The binder, an antibody Fv, covers a surface of strands and adjoining loops, rich in polar and basic side chains, on a DUF4189 domain-containing protein from Alphaproteobacteria. All structures and changes in binding described here are computed, not measured.

Target sequence: MKTFVRVLATASLLVAAGTMAQAQCINKAGKGTGGNDDSAKFQAWEAVLQGTDWGMWGAWMASSQTVGVAPGYKVSNVKQRCSAGGALGRECIIQAKLCK

Starting design: VH: QVQLLESGGKLVKPGGSLRLSCAASGFTLSEYFMIWIRQAPGKGLEWISYISPDSDLKIYADSLMGRFTISRDNAKNSLYLQMNSLRTEDTAVYYCARENEIYDSDGFPVDRIDHWGQGTLVTVSS VL: DIVMTQSPLSLPVTPGEPASISCRSSQSLLNPNGRTLLEWYLQKPGQSPQLLIYLVSNRFSGVPDRFSGSGSGTDFTLKISRVEAEDAGVYYCMQNLNWPYTFGGGTKVEIK

Modelled complex:
Amino acid sequence: MKTFVRVLATASLLVAAGTMAQAQCINKAGKGTGGNDDSAKFQAWEAVLQGTDWGMWGAWMASSQTVGVAPGYKVSNVKQRCSAGGALGRECIIQAKLCK
Amino acid sequence: QVQLLESGGKLVKPGGSLRLSCAASGFTLSEYFMIWIRQAPGKGLEWISYISPDSDLKIYADSLMGRFTISRDNAKNSLYLQMNSLRTEDTAVYYCARENEIYDSDGFPVDRIDHWGQGTLVTVSS
Amino acid sequence: DIVMTQSPLSLPVTPGEPASISCRSSQSLLNPNGRTLLEWYLQKPGQSPQLLIYLVSNRFSGVPDRFSGSGSGTDFTLKISRVEAEDAGVYYCMQNLNWPYTFGGGTKVEIK
């Protein structure tokens, strides 16, 4: 079964509560800067979460603070690039697909 | 059937411009990340550009030096590559490709390039 | 950028004999979900590339079981247990962990 391959057979519509197999997914990218790649990635991931769901970002801050983790979401398609740049010397972009 | 068909490749003089098209059929383009990859004659593969389903994220290889623009028209199920200030080093077969999520044996999602077009040849020569 | 290094560059093989191709990455290909994002492609003469192996060792649909992938960390291997004439072409490893996606330089398998 490949319907919403990233969120297997789950559907969630407020109006049509029931057994519908539908995933709610978004793609988000975030940019961060830091003195090294780890800190720049941390800020980039914060931007991804904040651009998705501020409450989820708050849960993340109160729990793991782990890049790639999004409480209450399935995370897939994580891609990144880091390079020289930004005010602190390193700049990273992270993109991810987040599904509920 | 998933199919990707590139077109628009031709002979162009250095400094010229060219727009490549990639027509998608058998799937809804707006659901997928899309990629351009090129291969100079007798050489290896070079990933050159990446675009998100909604076009909000576009990533380019540094070797392009800002001269190319990826775009998509999801209503026409088509992907494009605008190439400006062409150089002889840009001579290559250009492929469009689809990135798709599948599940591994443990049920975890994995992205991979699962379909490639046939390619279209761009020749940059005086 | 993650550098992908393949060896050998050229591999003449007698039909029915095994073949082995090496690929090394300049850094770990492990993603945050614990998966190693290393793929293998075959480009047959006059054709576009086709996916053979994803996630180091998983065969793509329709790929014969004589193809197998292995490796971890930064060292990866594609093996063909018994080479057939249709296996001729150029083999590429590729990483899709980071942008830019990068390919190895290719290994040309020729049937003698």

Numbering runs sequentially along each chain. Binder residues are marked VH or VL, and unmarked residues are the target's. The starting design serves as the current lead until a candidate improves on it.

What happens on changing VH Pro53 to Lys, VH Tyr103 to Val and VL Tyr101 to Trp?

Result: Predicted binding stays about the same. VH Lys53 only grazes Asn27, VH position 103 has no stable contact either way, and VL Trp101 rests against Lys79 as the tyrosine does. Lys79 gains a salt bridge to VH Glu99 but loses a hydrogen bond to the VL Asn96 backbone, perhaps an even trade.

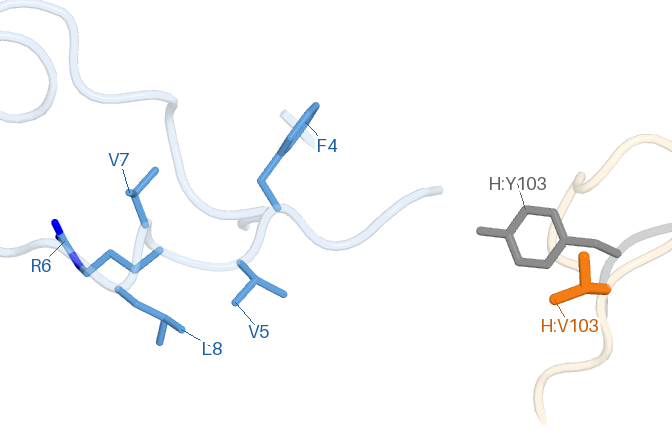
VH Tyr103 to Val is shown with target residues Phe4 through Leu8, the old side chain gray, the new one orange and the target residues blue. Dashes in these pictures mark polar contacts in a single prediction; the text goes by what most predictions agree on, which may be fewer bonds.

What about VH Tyr103 to Asn alone?

Result: This too is predicted to leave binding much as it is, so the lead stands. Neither side chain engages the target steadily, and new contacts elsewhere, VH Glu101 with Asn77 and VH Pro109 with Lys74, bring no evident benefit.

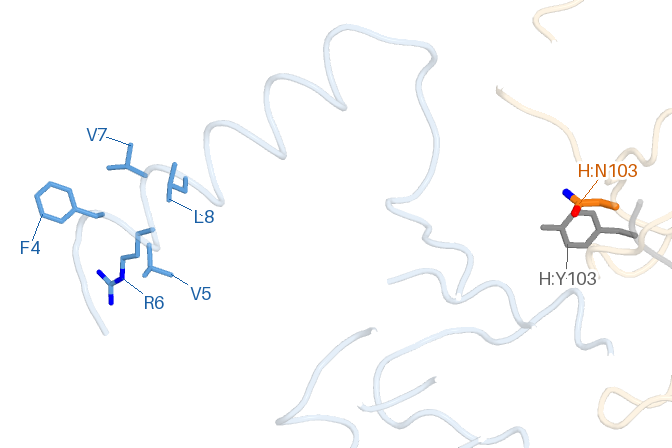
VH Tyr103 to Asn is shown with target residues Phe4 through Leu8.

How does a candidate with VH Leu57 to Asn and VH Phe108 to His fare?

Result: The pair is predicted to weaken binding. In the lead, VH Leu57 lies against Ala29 and Gln95, while VH Phe108 has no lasting contact. The candidate cannot be placed reliably on the target, so lost nonpolar packing at VH position 57 is only a plausible cause.

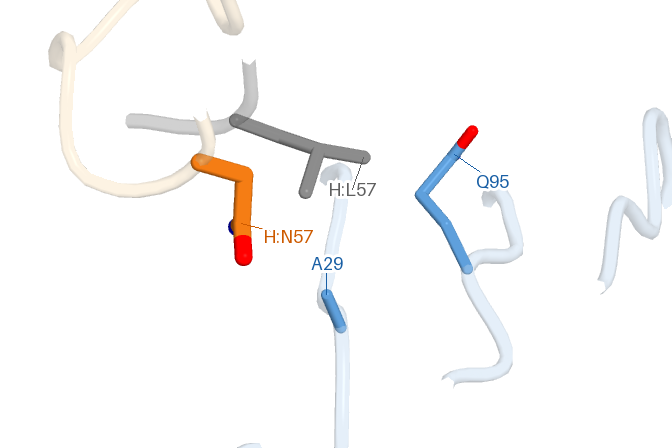
VH Leu57 to Asn is shown with target Ala29 and Gln95.

What follows from VH Glu101 to Leu, VL Asn98 to Arg and VL Trp99 to Ala?

Result: These are predicted to weaken binding greatly, and the candidate's placement is uncertain. In the lead, VL Trp99 of CDR-L3 contacts Lys79, Gln80, Arg81 and Gln95, and its backbone hydrogen-bonds to that of Gln80. Alanine cannot fill the indole's space, the likeliest explanation because the other two positions make little contact.

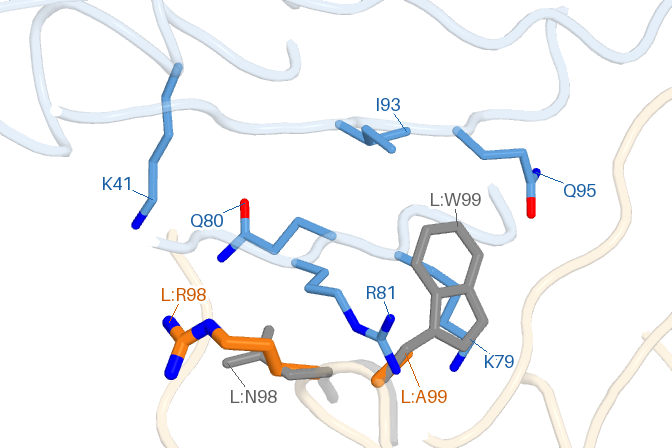
VL Trp99 to Ala and VL Asn98 to Arg are overlaid on the earlier pose, with target Lys79, Gln80, Arg81 and Gln95.

What does VL Asn98 to Ile do by itself?

Result: It is predicted to weaken binding. The asparagine only brushes Gln80, and no dependable model of the new complex emerges, so the contacts leave this loss unexplained.

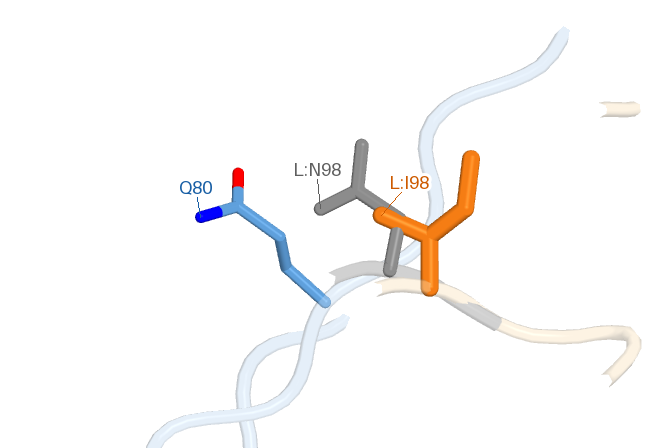
VL Asn98 to Ile is shown with target Gln80.

How do VL Asn96 to Thr, VL Leu97 to Met and VL Trp99 to Pro act together?

Result: A large weakening of binding is predicted, with no reliable placement. In the lead, the VL Asn96 backbone hydrogen-bonds to Lys79 and VL Leu97 is peripheral. Proline removes both the indole and the backbone NH at VL position 99, which could disrupt packing and the pairing with Gln80.

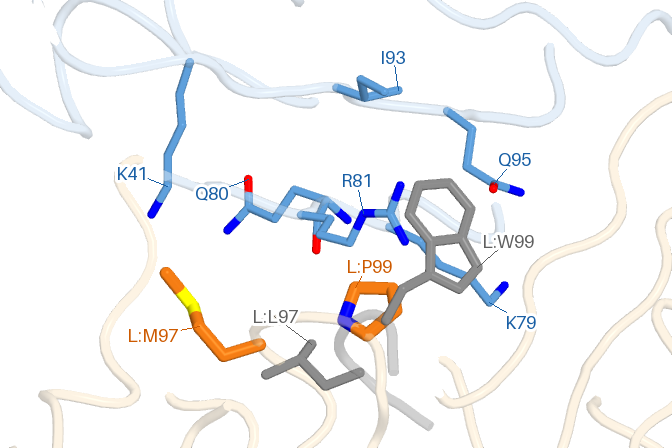
VL Trp99 to Pro and VL Leu97 to Met are shown with target Lys79, Gln80, Arg81 and Gln95.

What is the effect of VH Asp111 to Thr with VL Pro32 to Ile?

Result: This combination is predicted to strengthen binding and becomes the current lead. Where VH Asp111 in CDR-H3 sits against Asn77, threonine hydrogen-bonds to Lys79. In CDR-L1, VL Pro32 hardly reaches Val78, whereas isoleucine settles against Gly68 and Val78, a good match for a nonpolar patch. Either substitution, or both, may account for the gain.

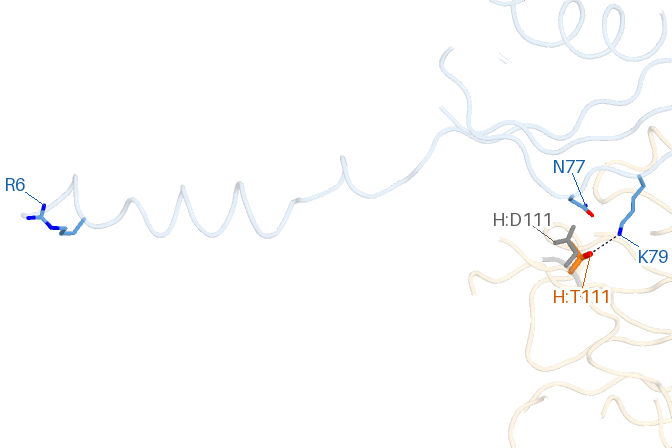
VH Asp111 to Thr is shown with target Arg6, Asn77 and Lys79.

Starting from this lead, what do VH Phe33 to Asn and VH Glu101 to Leu do?

Result: They are predicted to weaken binding sharply. In the current lead, VH Phe33 covers Asn27 and Gln95, and VH Glu101 forms a salt bridge with Lys97. Losing the ring, the charge or both could be responsible, though the candidate's structure is too uncertain to tell.

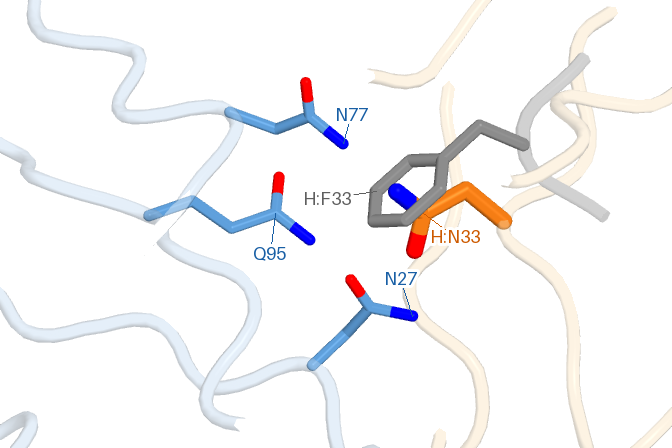
VH Phe33 to Asn is shown with target Asn27, Asn77 and Gln95.

What comes of VH Arg112 to Ile in CDR-H3?

Result: This single substitution is predicted to strengthen binding and is carried forward. Neither residue contacts the target consistently, but VH Tyr50 regains the starting design's hydrogen bond to Gln95, and VH Glu101 forms one to Asn77. The effect seems indirect, perhaps through loop shape or less positive charge near a basic surface.

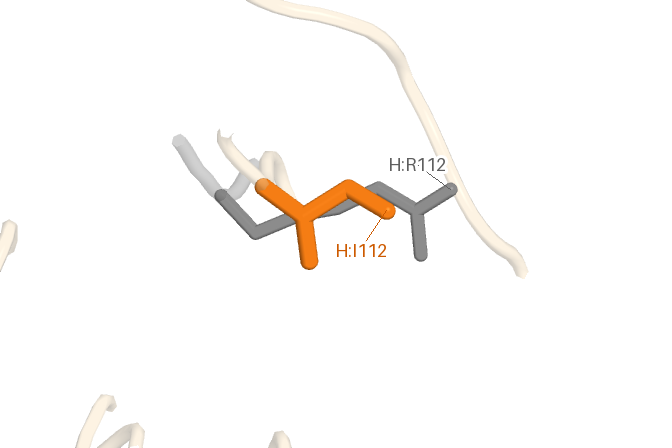
VH Arg112 to Ile is shown, with no target residue near enough to draw.

How does the lead respond to VL Leu97 to Phe, VL Asn98 to Gly and VL Tyr101 to Phe?

Result: Binding is predicted to weaken. VL Phe97 meets Gln80 more fully than leucine does, and VL Phe101 stays against Lys79. However, the binder shifts and loses both hydrogen bonds just gained, which may outweigh a new one from VH Thr111 to Asn77.

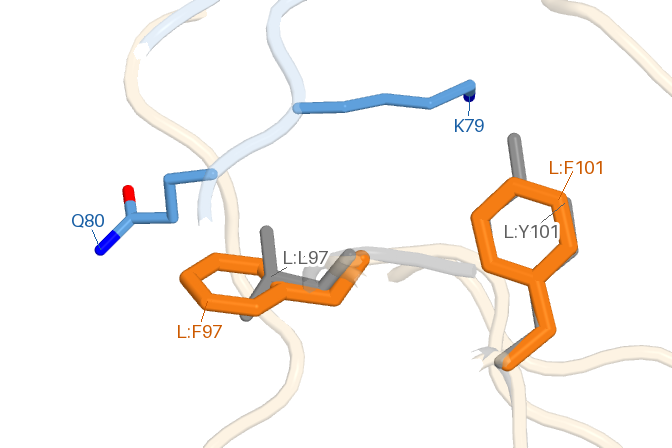
VL Leu97 to Phe and VL Tyr101 to Phe are shown with target Lys79 and Gln80, the old binder overlaid on the new pose.

What about VH Phe108 to His, VH Pro109 to Ala and VL Leu37 to Ile?

Result: Together they are predicted to strengthen binding, and all three enter the current lead. VH His108 lies against Lys74 and Ser76, where phenylalanine only skims Lys74. VH Pro109 simply rests on Ser76, but the alanine backbone hydrogen-bonds to Ser76 and to the Asn77 backbone, possibly helped by the NH that proline lacks. VL position 37 has no stable contact before or after.

Elsewhere, hydrogen bonds form from VH Tyr103 to Lys97, VL Asn33 to the Val75 backbone and VL Asn98 to the Gln80 backbone, while VH Glu101 loses its bond to Asn77. No single substitution can be credited.

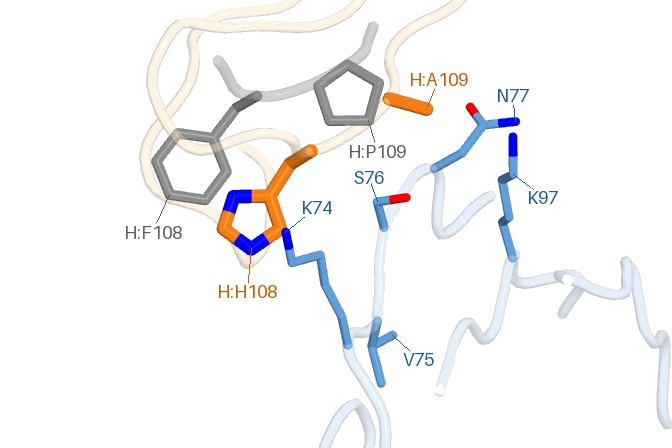
VH Pro109 to Ala and VH Phe108 to His are shown with target Lys74 through Asn77 and Lys97.

What happens with VH Asp106 to Glu, VL Leu97 to Ala and VL Pro100 to Asp?

Result: Predicted binding weakens greatly. The first two positions lose faint contacts, and VL position 100 still just reaches Arg81. Despite some new contacts, hydrogen bonds vanish between VH Tyr50 and Gln95, the VH Tyr60 backbone and Arg81, and VH Tyr103 and Lys97. The replaced residues may help hold the loops in shape.

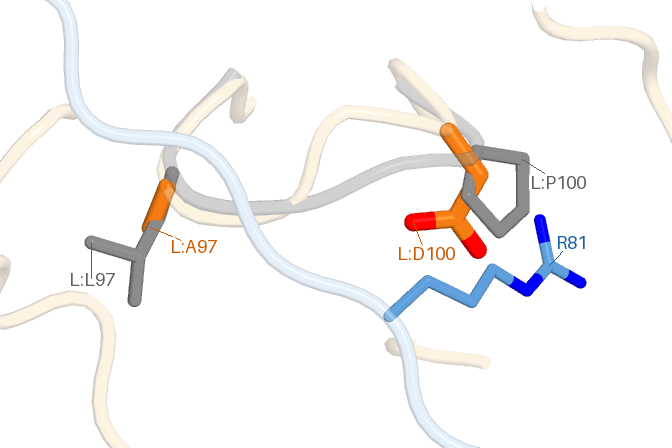
VL Leu97 to Ala and VL Pro100 to Asp are shown with target Arg81, the old binder overlaid on the new pose.

How do VH Leu57 to Tyr, VH Asp106 to Gln and VL Tyr101 to Thr fare?

Result: The set is predicted to weaken binding severely. VH Tyr57 hydrogen-bonds to the Ala29 backbone but gives up leucine's contact with Gln95, and the VH Gln106 backbone bonds to Lys74. The smaller VL Thr101 scarcely reaches Lys79, which also loses its bond to VH Thr111. The new hydrogen bonds apparently cannot offset these losses.

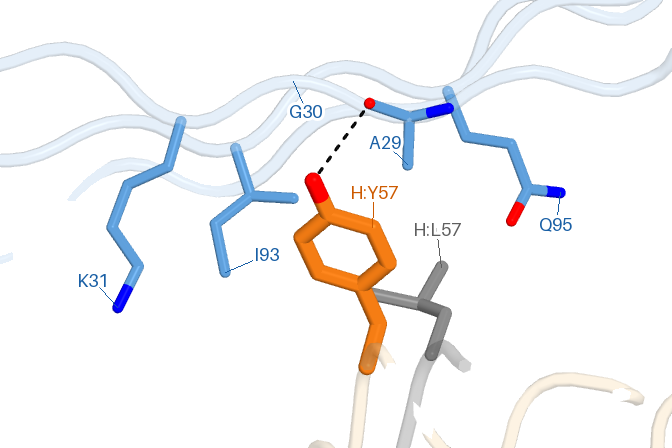
VH Leu57 to Tyr is shown with target Ala29, Ile93 and Gln95.

What follows from VH Phe33 to His, VL Asn98 to Ser and VL Pro100 to Gln?

Result: Much weaker binding is predicted. VH His33 retains little contact with Asn27 and Gln95, VL Ser98 lacks the bond to the Gln80 backbone, and VL position 100 stays marginal. VH Leu57 also moves from Ala29 and Gln95 to Ile93, and VH Thr111 loses its bond to Lys79, suggesting a widely disturbed fit.

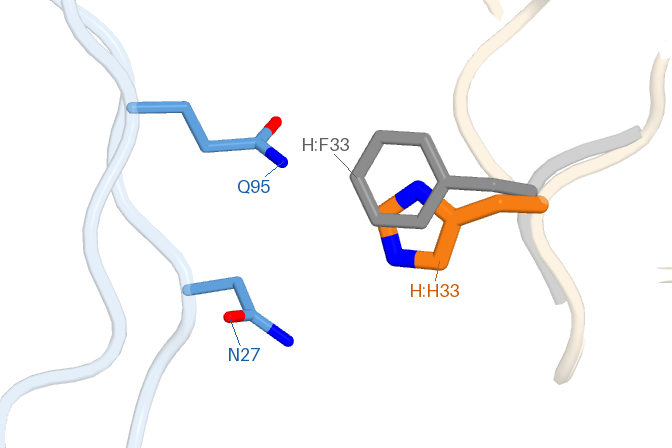
VH Phe33 to His is shown with target Asn27 and Gln95, the old binder overlaid on the new pose.

What does VH Phe33 to Val do alongside VH Ile59 to Glu?

Result: Predicted binding is essentially unchanged, and the lead is kept. Valine loses the ring's contacts with Asn27 and Gln95, while glutamate turns packing against Arg81 into a salt bridge. A loss and a gain may cancel, though neither substitution is tested alone.

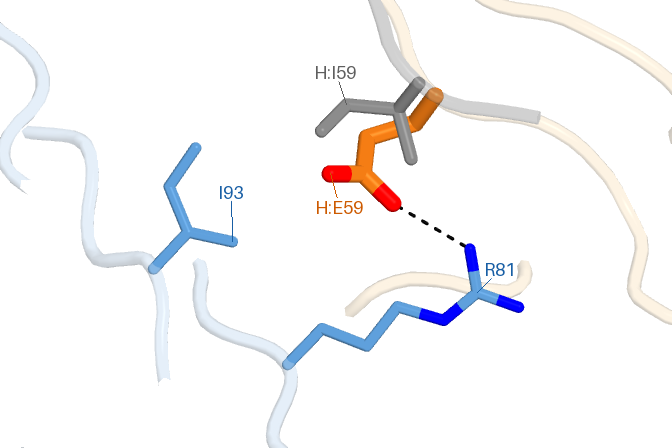
VH Ile59 to Glu is shown with target Arg81 and Ile93.

What is the effect of VH Leu57 to Ser, VL Leu97 to Glu and VL Tyr101 to Trp?

Result: These substitutions are predicted to weaken binding greatly. The small serine loses Ala29 and Gln95, VL Glu97 remains peripheral, and VL Trp101 only grazes Lys79. VL Asn98 also loses its bond to Gln80. Since the same tryptophan is tolerated in an earlier candidate, the other substitutions are likelier causes, though the background differs.

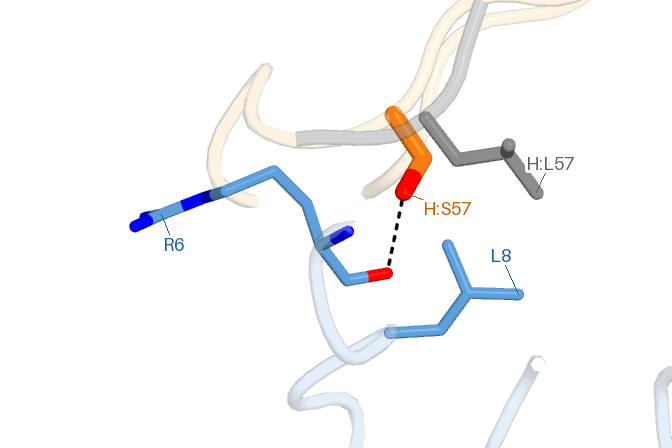
VH Leu57 to Ser is shown with target Arg6 and Leu8, the old binder overlaid on the new pose.

The best design combines VH Phe108 to His, VH Pro109 to Ala, VH Asp111 to Thr, VH Arg112 to Ile, VL Pro32 to Ile and VL Leu37 to Ile. It is predicted to bind far more strongly than the starting design.

Final design: VH: QVQLLESGGKLVKPGGSLRLSCAASGFTLSEYFMIWIRQAPGKGLEWISYISPDSDLKIYADSLMGRFTISRDNAKNSLYLQMNSLRTEDTAVYYCARENEIYDSDGHAVTIIDHWGQGTLVTVSS VL: DIVMTQSPLSLPVTPGEPASISCRSSQSLLNINGRTILEWYLQKPGQSPQLLIYLVSNRFSGVPDRFSGSGSGTDFTLKISRVEAEDAGVYYCMQNLNWPYTFGGGTKVEIK

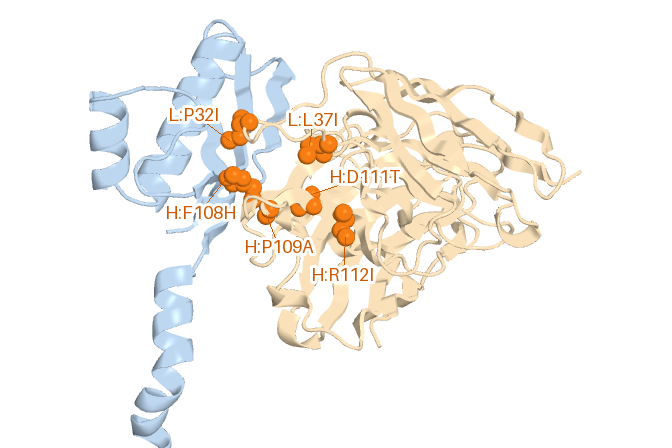
The final complex has the target in pale blue, the binder in pale orange and the side chains that differ from the start as orange spheres.

Against this target, the predictions favor a CDR-L3 that grips Lys79 through Arg81, with the large indole of VL Trp99, an aromatic ring at VL position 101 and the hydrogen-bonding amide of VL Asn98. They favor aliphatic side chains at VH Leu57, against Ala29 and Gln95, and at VL Ile32, against Gly68, Val75 and Val78. In CDR-H3, the preferred combination has VH His108 beside Lys74, the VH Ala109 backbone paired with Asn77, VH Thr111 bonded to Lys79 and an uncharged VH Ile112. Acidic and polar partners complete the modelled interface: VH Glu101 and VH Tyr103 for Lys97, VH Asp62 for Arg81 and VH Tyr50 for Gln95.

The predictions argue against replacing VL Asn98, shrinking VL Trp99, making VH Leu57 or VH Phe33 polar, or assuming that VL Leu97 and VL Pro100 are free to vary because they touch so little. Only the first warning has support from a single substitution, and the others are inferred from combinations.